Fitting an antibody's side chains to the toxin HicA

A surface that mixes positively charged side chains, aromatic rings and exposed backbone asks a binder to satisfy charge, packing and hydrogen bonding at once. The toxin HicA from the Parcubacteria group poses this problem to an antibody Fv. Nothing here is measured: structures and binding effects alike are computational predictions.

Target sequence: MPKKLSNWVFRDVVGFLKAHGFGLHRVRGSEHFYKGVYGGEQRLVSVPFHGSKPIKPGTIKSIIVQSGIPETEWRADK

Starting design: VH: QITLKESGPTLVKPTQTLTLTCTFSGFSLSTFNMSVSWIRQPPGKALEWLASIFSDDDKDYNPSLKSRLTVTKDTSKNQVVLTMTNMDPVDTATYYCARGFDGTIDYWGQGTLVTVSS VL: DIQMTQSPSSLSTSVGDRVTITCRASQDISIFLAWYQQKPGKAPKLLIYDADKLQSGVASRFSGSGSGTDFTFTISSLQPEDVATYFCQQSVVNSLTFGQGTKLEIK

Modelled complex:
Amino acid sequence: MPKKLSNWVFRDVVGFLKAHGFGLHRVRGSEHFYKGVYGGEQRLVSVPFHGSKPIKPGTIKSIIVQSGIPETEWRADK
Amino acid sequence: QITLKESGPTLVKPTQTLTLTCTFSGFSLSTFNMSVSWIRQPPGKALEWLASIFSDDDKDYNPSLKSRLTVTKDTSKNQVVLTMTNMDPVDTATYYCARGFDGTIDYWGQGTLVTVSS
Amino acid sequence: DIQMTQSPSSLSTSVGDRVTITCRASQDISIFLAWYQQKPGKAPKLLIYDADKLQSGVASRFSGSGSGTDFTFTISSLQPEDVATYFCQQSVVNSLTFGQGTKLEIK
Repeated sequence: MPKKLSNWVFRDVVGFLKAHGFGLHRVRGSEHFYKGVYGGEQRLVSVPFHGSKPIKPGTIKSIIVQSGIPETEWRADK
Repeated sequence: QITLKESGPTLVKPTQTLTLTCTFSGFSLSTFNMSVSWIRQPPGKALEWLASIFSDDDKDYNPSLKSRLTVTKDTSKNQVVLTMTNMDPVDTATYYCARGFDGTIDYWGQGTLVTVSS
Repeated sequence: DIQMTQSPSSLSTSVGDRVTITCRASQDISIFLAWYQQKPGKAPKLLIYDADKLQSGVASRFSGSGSGTDFTFTISSLQPEDVATYFCQQSVVNSLTFGQGTKLEIK
């Protein structure tokens, strides 16, 4: 069953991106920029760090879009 | 094998500009998740980050020193160059360059002691 | 800026003893903390990254734990070659900061 994304924290997002071959490209302020390839396309994902609290739903949506990884794969993560 | 080595003058007079070169092997700054950072350590004191340069040529500087620092790279030569202007005796330190991989500093050069004195 | 505070500043103990060093961050850094060993006259060497992950080639007597603001570095059984200064470091924000160091000696 797909998991809800509403409780994902920064380390969950980063862990998922790394599992899909993304790596940390750089940090600017509290923004971490992860870079990778998905579907043959170069992707750049901005992930804000604000401690261990859940990432806001709108930000999660933006991260998913930037990654190019289908939302269904994000929701299937264990 | 990953190595980094700092080179440049070991003695600099006050007000002069310091230029240090980091020459590295075993990795390339064209790789998207690599970076090189400059860190210094005054004798008997804590490490202080100076600057970082990334694969996309973006740069970060310690805000308290930013007006004095410039970092550049030559990816084809596997070199990173640090320039620090208006040197003062308080800038006497061992200067290290170090590799960042996925945001972790994992390999350091041996360091070079730079003394700022008349 | 995130300040990193280590405790103790120095420690003298015996071969075979368990050594514990703590590091506190001034704000939540999740797990993004590294531990380094620096022997006199030498460059720092990475031991632990992401709070608890052992760097390749590092002896298993070294370990780390913690998350958020409070972190612990442990040497399970002190060896003579472990005489060094140990630092913590955060890299979760771009102003990289280091702890002031803990000097470890054998009595």

Numbering runs sequentially along each chain, without an antibody scheme. Binder residues are marked heavy or light, and all others belong to the target.

At the start, heavy Asp58 and Asp60 in CDR-H2 form salt bridges with target Arg26, while CDR-L1 lies against target Phe10, Arg11 and Phe49. Each step edits the working design, the best so far, and is compared with it.

The binder bearing heavy Asp102Glu + light Ser30Asn is predicted to stick far worse than the starting design. Heavy Asp102 hydrogen-bonds to the backbone of target Leu24, and light Ser30 rests on Phe49. Both replacements are larger and may crowd those contacts, but the variant has no reliable placement on the target, and neither edit can be singled out.

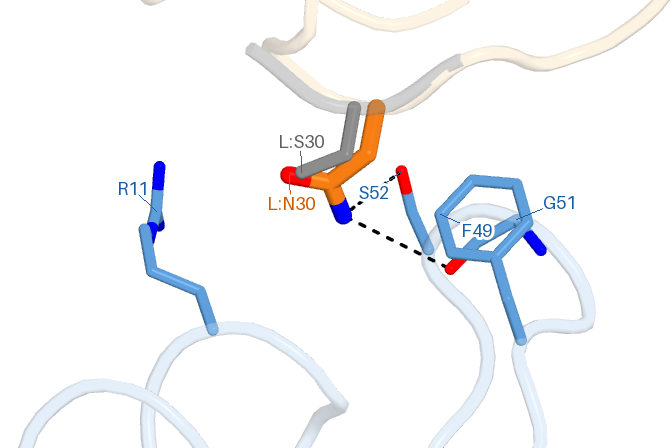
Light Ser30Asn is shown with the old side chain gray, the new one orange, and target Arg11, Phe49, Gly51 and Ser52 blue. Dashes in these pictures mark polar contacts in a single prediction; a bond that most other predictions lack is treated as absent in the text.

The light Val93Ser variant's modelled grip is tighter than before, and it becomes the working design. The valine in CDR-L3 only grazes target Val27 and Gly29, and the smaller, polar serine makes no lasting contact. The contacts do not explain the gain.

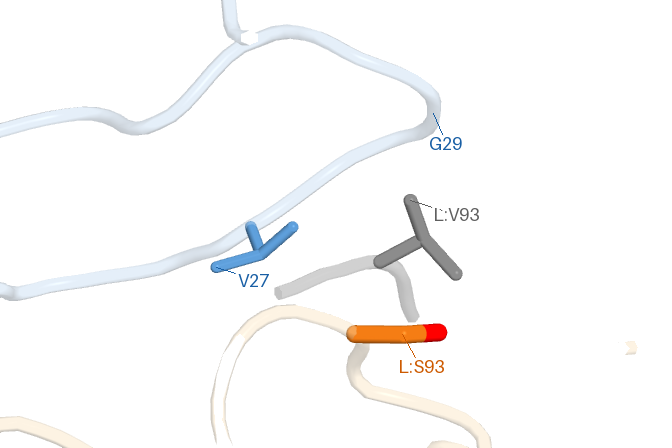
Light Val93Ser is shown with target Val27 and Gly29.

Swap in heavy Asp60Glu and predicted binding ends up far weaker, so aspartate stays. Both acids form a salt bridge with target Arg26. Glutamate's extra methylene may make that pairing strained, although the contacts alone do not reveal the cost.

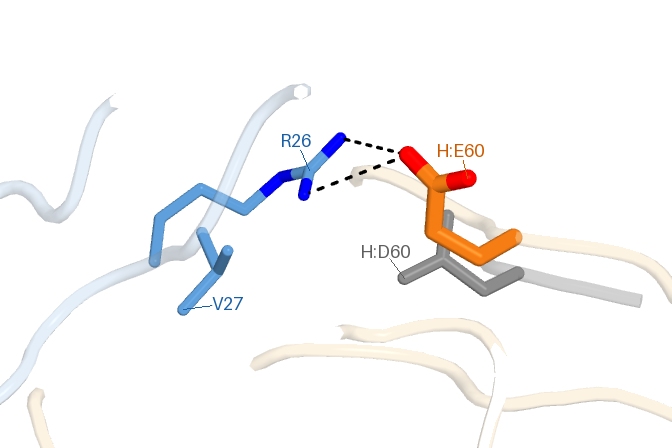
Heavy Asp60Glu is shown with target Arg26 and Val27.

With the working design as the baseline, heavy Asp60Gly + heavy Asp102Leu sharply lowers predicted affinity. Glycine cannot form the salt bridge to target Arg26, and leucine's side chain cannot hydrogen-bond to the Leu24 backbone. Either loss could matter, and the variant's bound arrangement is uncertain.

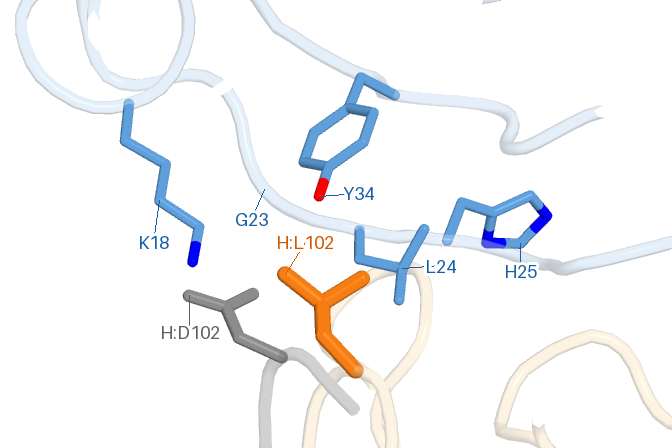
Heavy Asp102Leu is laid onto the earlier design's pose, near target Gly23, Leu24 and His25.

For light Ile31Phe, the computed effect on binding is favorable, and the edit is kept. Isoleucine packs only against target Arg11, whereas phenylalanine also reaches Phe10 and Val14, plausibly burying more of the helix's nonpolar surface. Nearby, light Phe32 gains contact with target His32, and light Asp50 gains a backbone hydrogen bond with Arg11. Target Arg26 also trades heavy Phe54 and Asp58 for a salt bridge with heavy Asp56, so the benefit may not be wholly local.

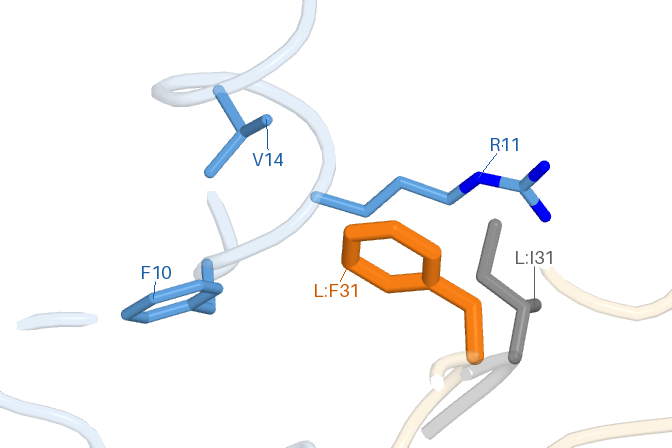
Light Ile31Phe is shown with target Phe10, Arg11 and Val14.

Set against the working design, heavy Asn33Val + heavy Asp58Val is far inferior in predicted binding. Heavy Asn33 just brushes target Gly23 and Leu24, while heavy Asp58 pairs with Arg28. Losing that charge is a plausible cost, but the edits come together and yield no dependable complex to inspect.

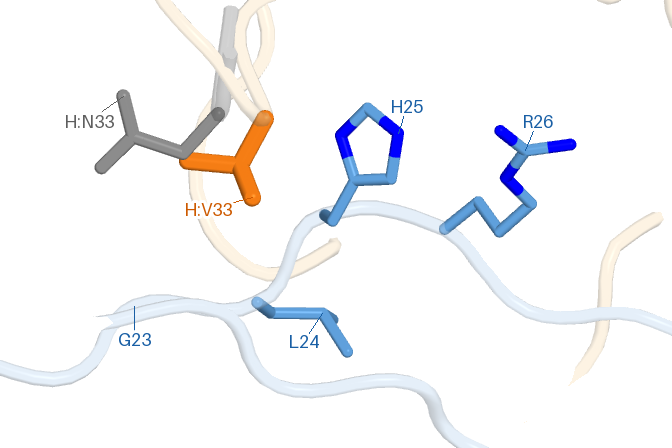
Heavy Asn33Val is laid onto the earlier design's pose, near target Gly23, Leu24, His25 and Arg26.

The binder bearing heavy Gly103Leu + light Ser30Leu is expected to stick far worse than the working design. The glycine skims target Leu24, and the serine sits against Phe49. Leucine may be too bulky at either spot, though the variant cannot be placed well enough to tell.

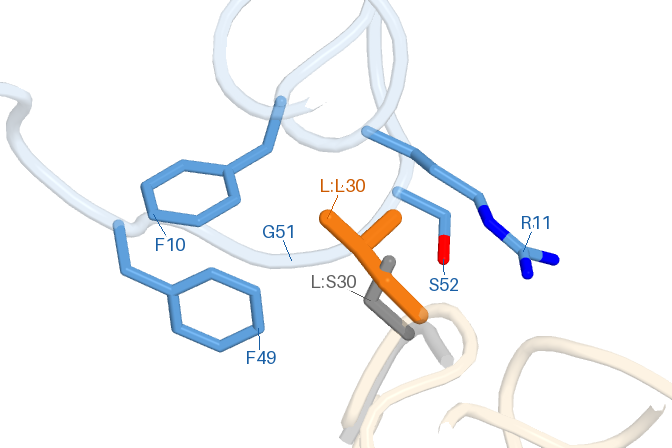
Light Ser30Leu is laid onto the earlier design's pose, near target Phe10, Arg11 and Phe49.

The heavy Phe32His variant's predicted grip is looser than before. Histidine keeps the packing against target Gly23 and Lys35 and the backbone hydrogen bond with His25, but loses phenylalanine's packing against His25. Meanwhile, target Arg26 shifts from heavy Asp56 back to heavy Phe54 and Asp58. The larger, less polar ring probably covers this strand better, and it stays.

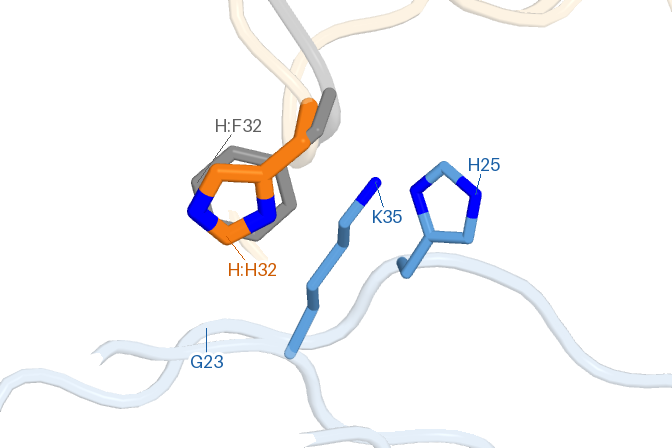
Heavy Phe32His is shown with target Gly23, His25 and Lys35.

Swap in light Phe32Val + light Lys53His and the result is a stronger predicted binder, so both edits carry forward. Light Phe32 packs against target Phe10, His32 and Phe49, whereas valine scarcely reaches Phe10. Light Lys53 holds a positive charge near target Arg11, and the mostly neutral histidine, which only grazes it, may ease that repulsion. Heavy Phe54 and Asp58 also regain their contacts with Arg26. Neither edit is tried alone, so the credit belongs to the pair.

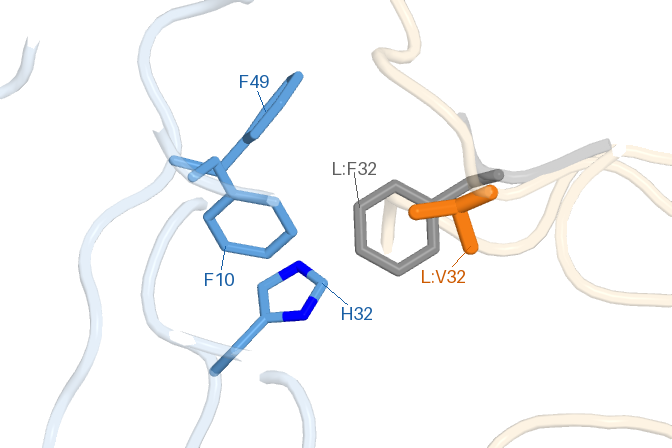
Light Phe32Val is shown with target Phe10, His32 and Phe49.

Heavy Phe54Tyr keeps predicted affinity near the working design's baseline and is not adopted. Either ring lies against target Arg26, a common pairing for aromatics and arginine, and the added hydroxyl appears to contribute little.

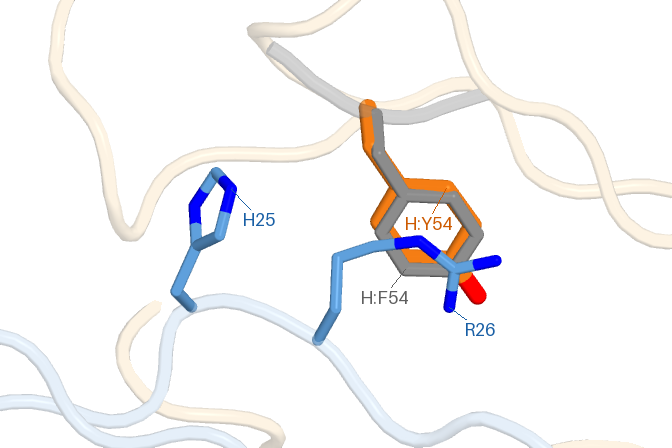
Heavy Phe54Tyr is shown with target His25 and Arg26.

For light Ser93Asp, the computed effect on binding is roughly neutral, and serine stays. Both residues only brush target Val27, and neighboring light Asn94 loses its packing there. The new acid finds no positive partner, which may be why it brings no benefit.

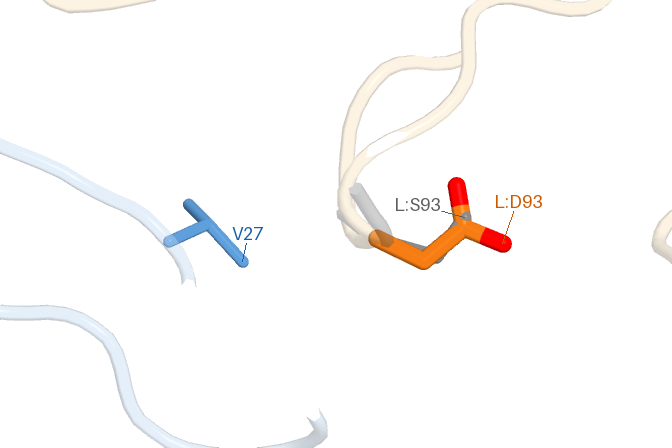
Light Ser93Asp is shown with target Val27.

Compared with the working design, light Val92Asn is far inferior in modelled binding. The backbone hydrogen bond with target His32 and the packing against Phe49 both persist. Light Asp28 trades packing against target Ser52 for Phe49, and light Asn94 loses Val27. One likely cost is that a polar amide must shed water to lie against a ring that suits nonpolar valine.

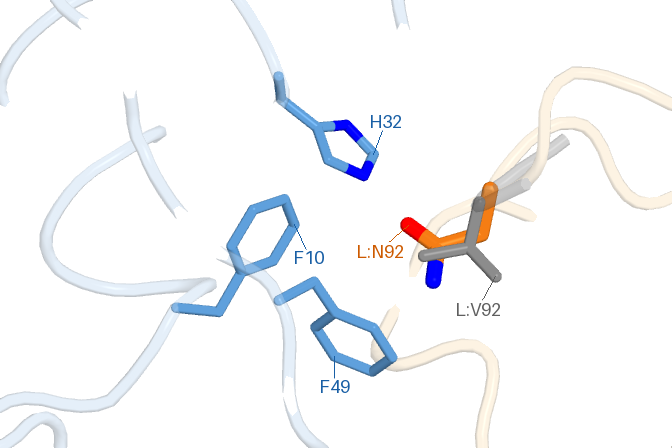
Light Val92Asn is shown with target Phe10, His32 and Phe49.

The binder bearing heavy Ser55Pro + light Phe31Met is predicted to stick about as well as the working design, which stands. Proline gives up serine's faint contact with target His25, while methionine, long and flexible, still reaches Phe10, Arg11 and Val14. Heavy Asp102 gains packing against Gly23, and heavy Asp56 loses it against His25. Methionine seems a workable substitute, though the edits could offset each other.

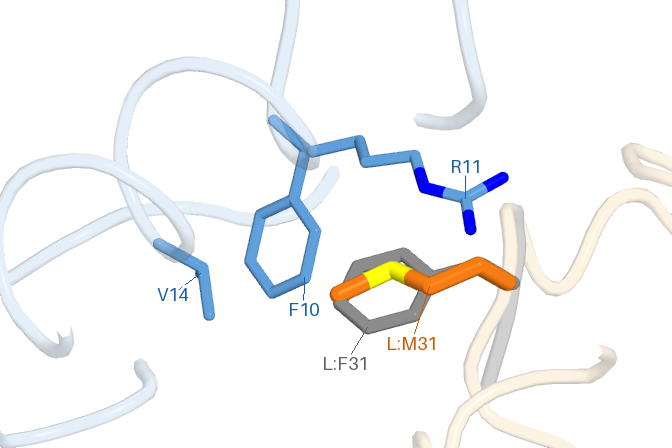
Light Phe31Met is shown with target Phe10, Arg11 and Val14.

The light Ser93Ile variant's computed grip is hardly tighter or looser than before, so serine remains. Where serine skims target Val27, isoleucine packs against target Gly29 and Ser30, and the backbone of light Asn94 gains a hydrogen bond to that of Gly29. Added contacts need not improve a design, and these leave unexplained why isoleucine matches serine when valine does not.

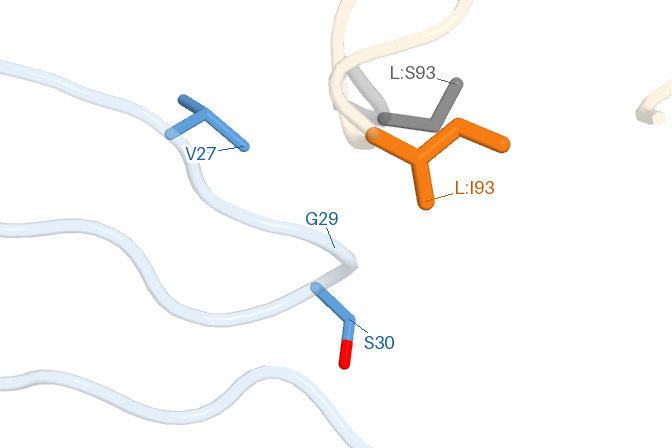
Light Ser93Ile is shown with target Val27, Gly29 and Ser30.

Swap in heavy Asp58Leu + light Ser93Arg and predicted binding ends up weaker. Leucine still lies against target Arg26 but forfeits the salt bridges to Arg26 and Arg28. The new arginine extends serine's glancing contact with target Val27 to target Gly29, Ser30 and Phe49. The lost acid, the added positive charge near a basic surface, or both may be responsible.

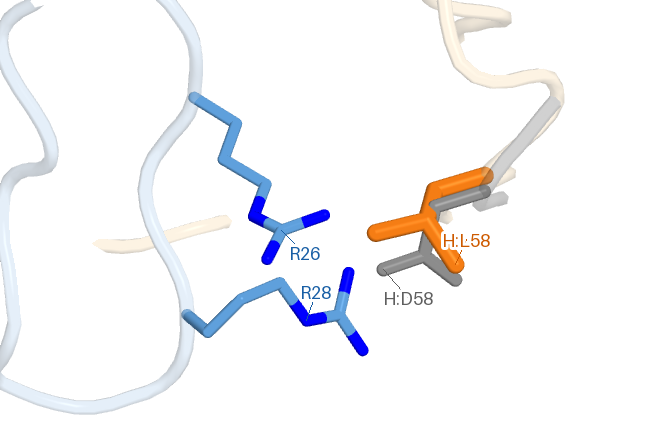
Heavy Asp58Leu is shown with target Arg26 and Arg28.

Relative to the working design, light Ser30Arg greatly lowers predicted affinity. Serine fits against target Phe49, while the arginine variant gives no trustworthy pose. Its charge may repel target Arg11, but limited room would also fit the earlier losses in pairs containing asparagine or leucine here.

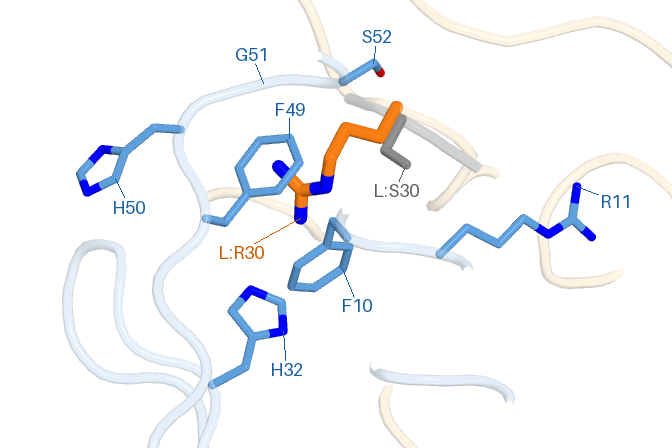
Light Ser30Arg is laid onto the earlier design's pose, near target Phe10, Arg11 and Phe49.

For light Phe31Leu, the computed effect on binding is strongly unfavorable. Leucine holds target Arg11 but loses Phe10 and Val14, resembling the starting isoleucine. Because phenylalanine and methionine both span this patch, reach and shape seem to matter beyond hydrophobicity alone.

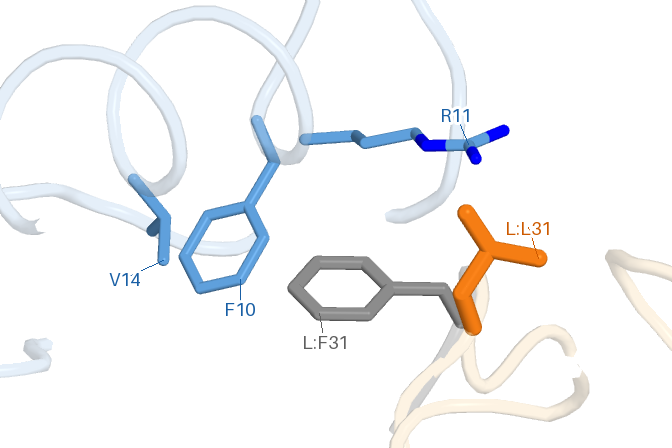
Light Phe31Leu is shown with target Phe10, Arg11 and Val14.

Set against the working design, light Ile29Val is about indistinguishable in predicted binding and is not kept. Both side chains make only marginal contact with target Phe49, so trimming a carbon probably changes little.

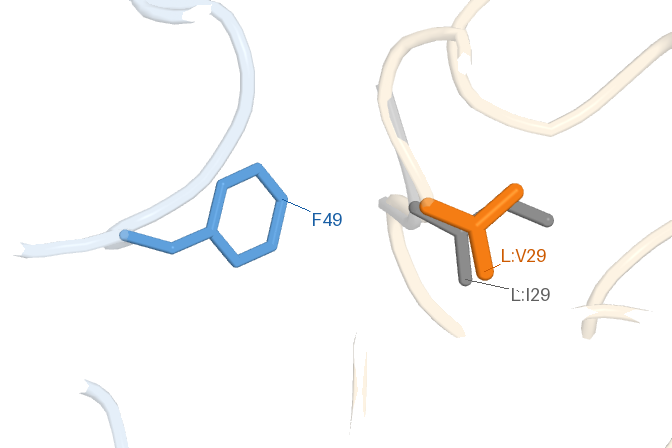
Light Ile29Val is shown with target Phe49.

The best design overall carries light Ile31Phe + light Phe32Val + light Lys53His + light Val93Ser. It is predicted to bind far better than the start, and its interface is modelled with confidence.

Final design: VH: QITLKESGPTLVKPTQTLTLTCTFSGFSLSTFNMSVSWIRQPPGKALEWLASIFSDDDKDYNPSLKSRLTVTKDTSKNQVVLTMTNMDPVDTATYYCARGFDGTIDYWGQGTLVTVSS VL: DIQMTQSPSSLSTSVGDRVTITCRASQDISFVLAWYQQKPGKAPKLLIYDADHLQSGVASRFSGSGSGTDFTFTISSLQPEDVATYFCQQSVSNSLTFGQGTKLEIK

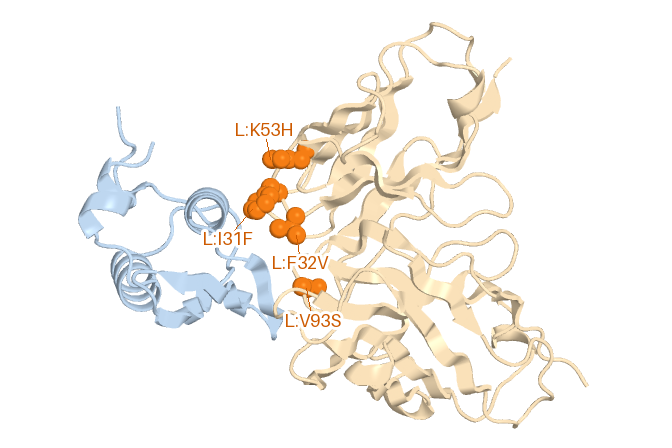
The whole final complex is shown with the target pale blue, the binder pale orange, and side chains that differ from the start as orange spheres.

Along the target's strands, the predictions favor acids and aromatic rings from the heavy chain. Heavy Asp58 pairs with Arg26 and Arg28, and heavy Asp60 with Arg26, where the shorter acid is much preferred. Heavy position 54 accepts phenylalanine or tyrosine against Arg26, and heavy Phe32 covers Gly23, His25 and Lys35. Heavy Asp102, bonded to the Leu24 backbone, looks worth keeping, though it is only ever edited alongside another position.

On the light chain, they favor a far-reaching nonpolar side chain at position 31 across target Phe10, Arg11 and Val14, with small light Ser30 and nonpolar light Val92 against Phe49. Light Val32 and His53 are supported as a pair, and light position 93 takes serine, aspartate or isoleucine about equally. Around these, light Asp28 hydrogen-bonds to target Ser52, while light Asp50 and Asp52 pair with Lys18 and Arg11, respectively. The predictions argue against enlarging light Ser30, making light Val92 or heavy Phe32 polar, shortening the reach of light Phe31, and removing the acids that face the target's arginines.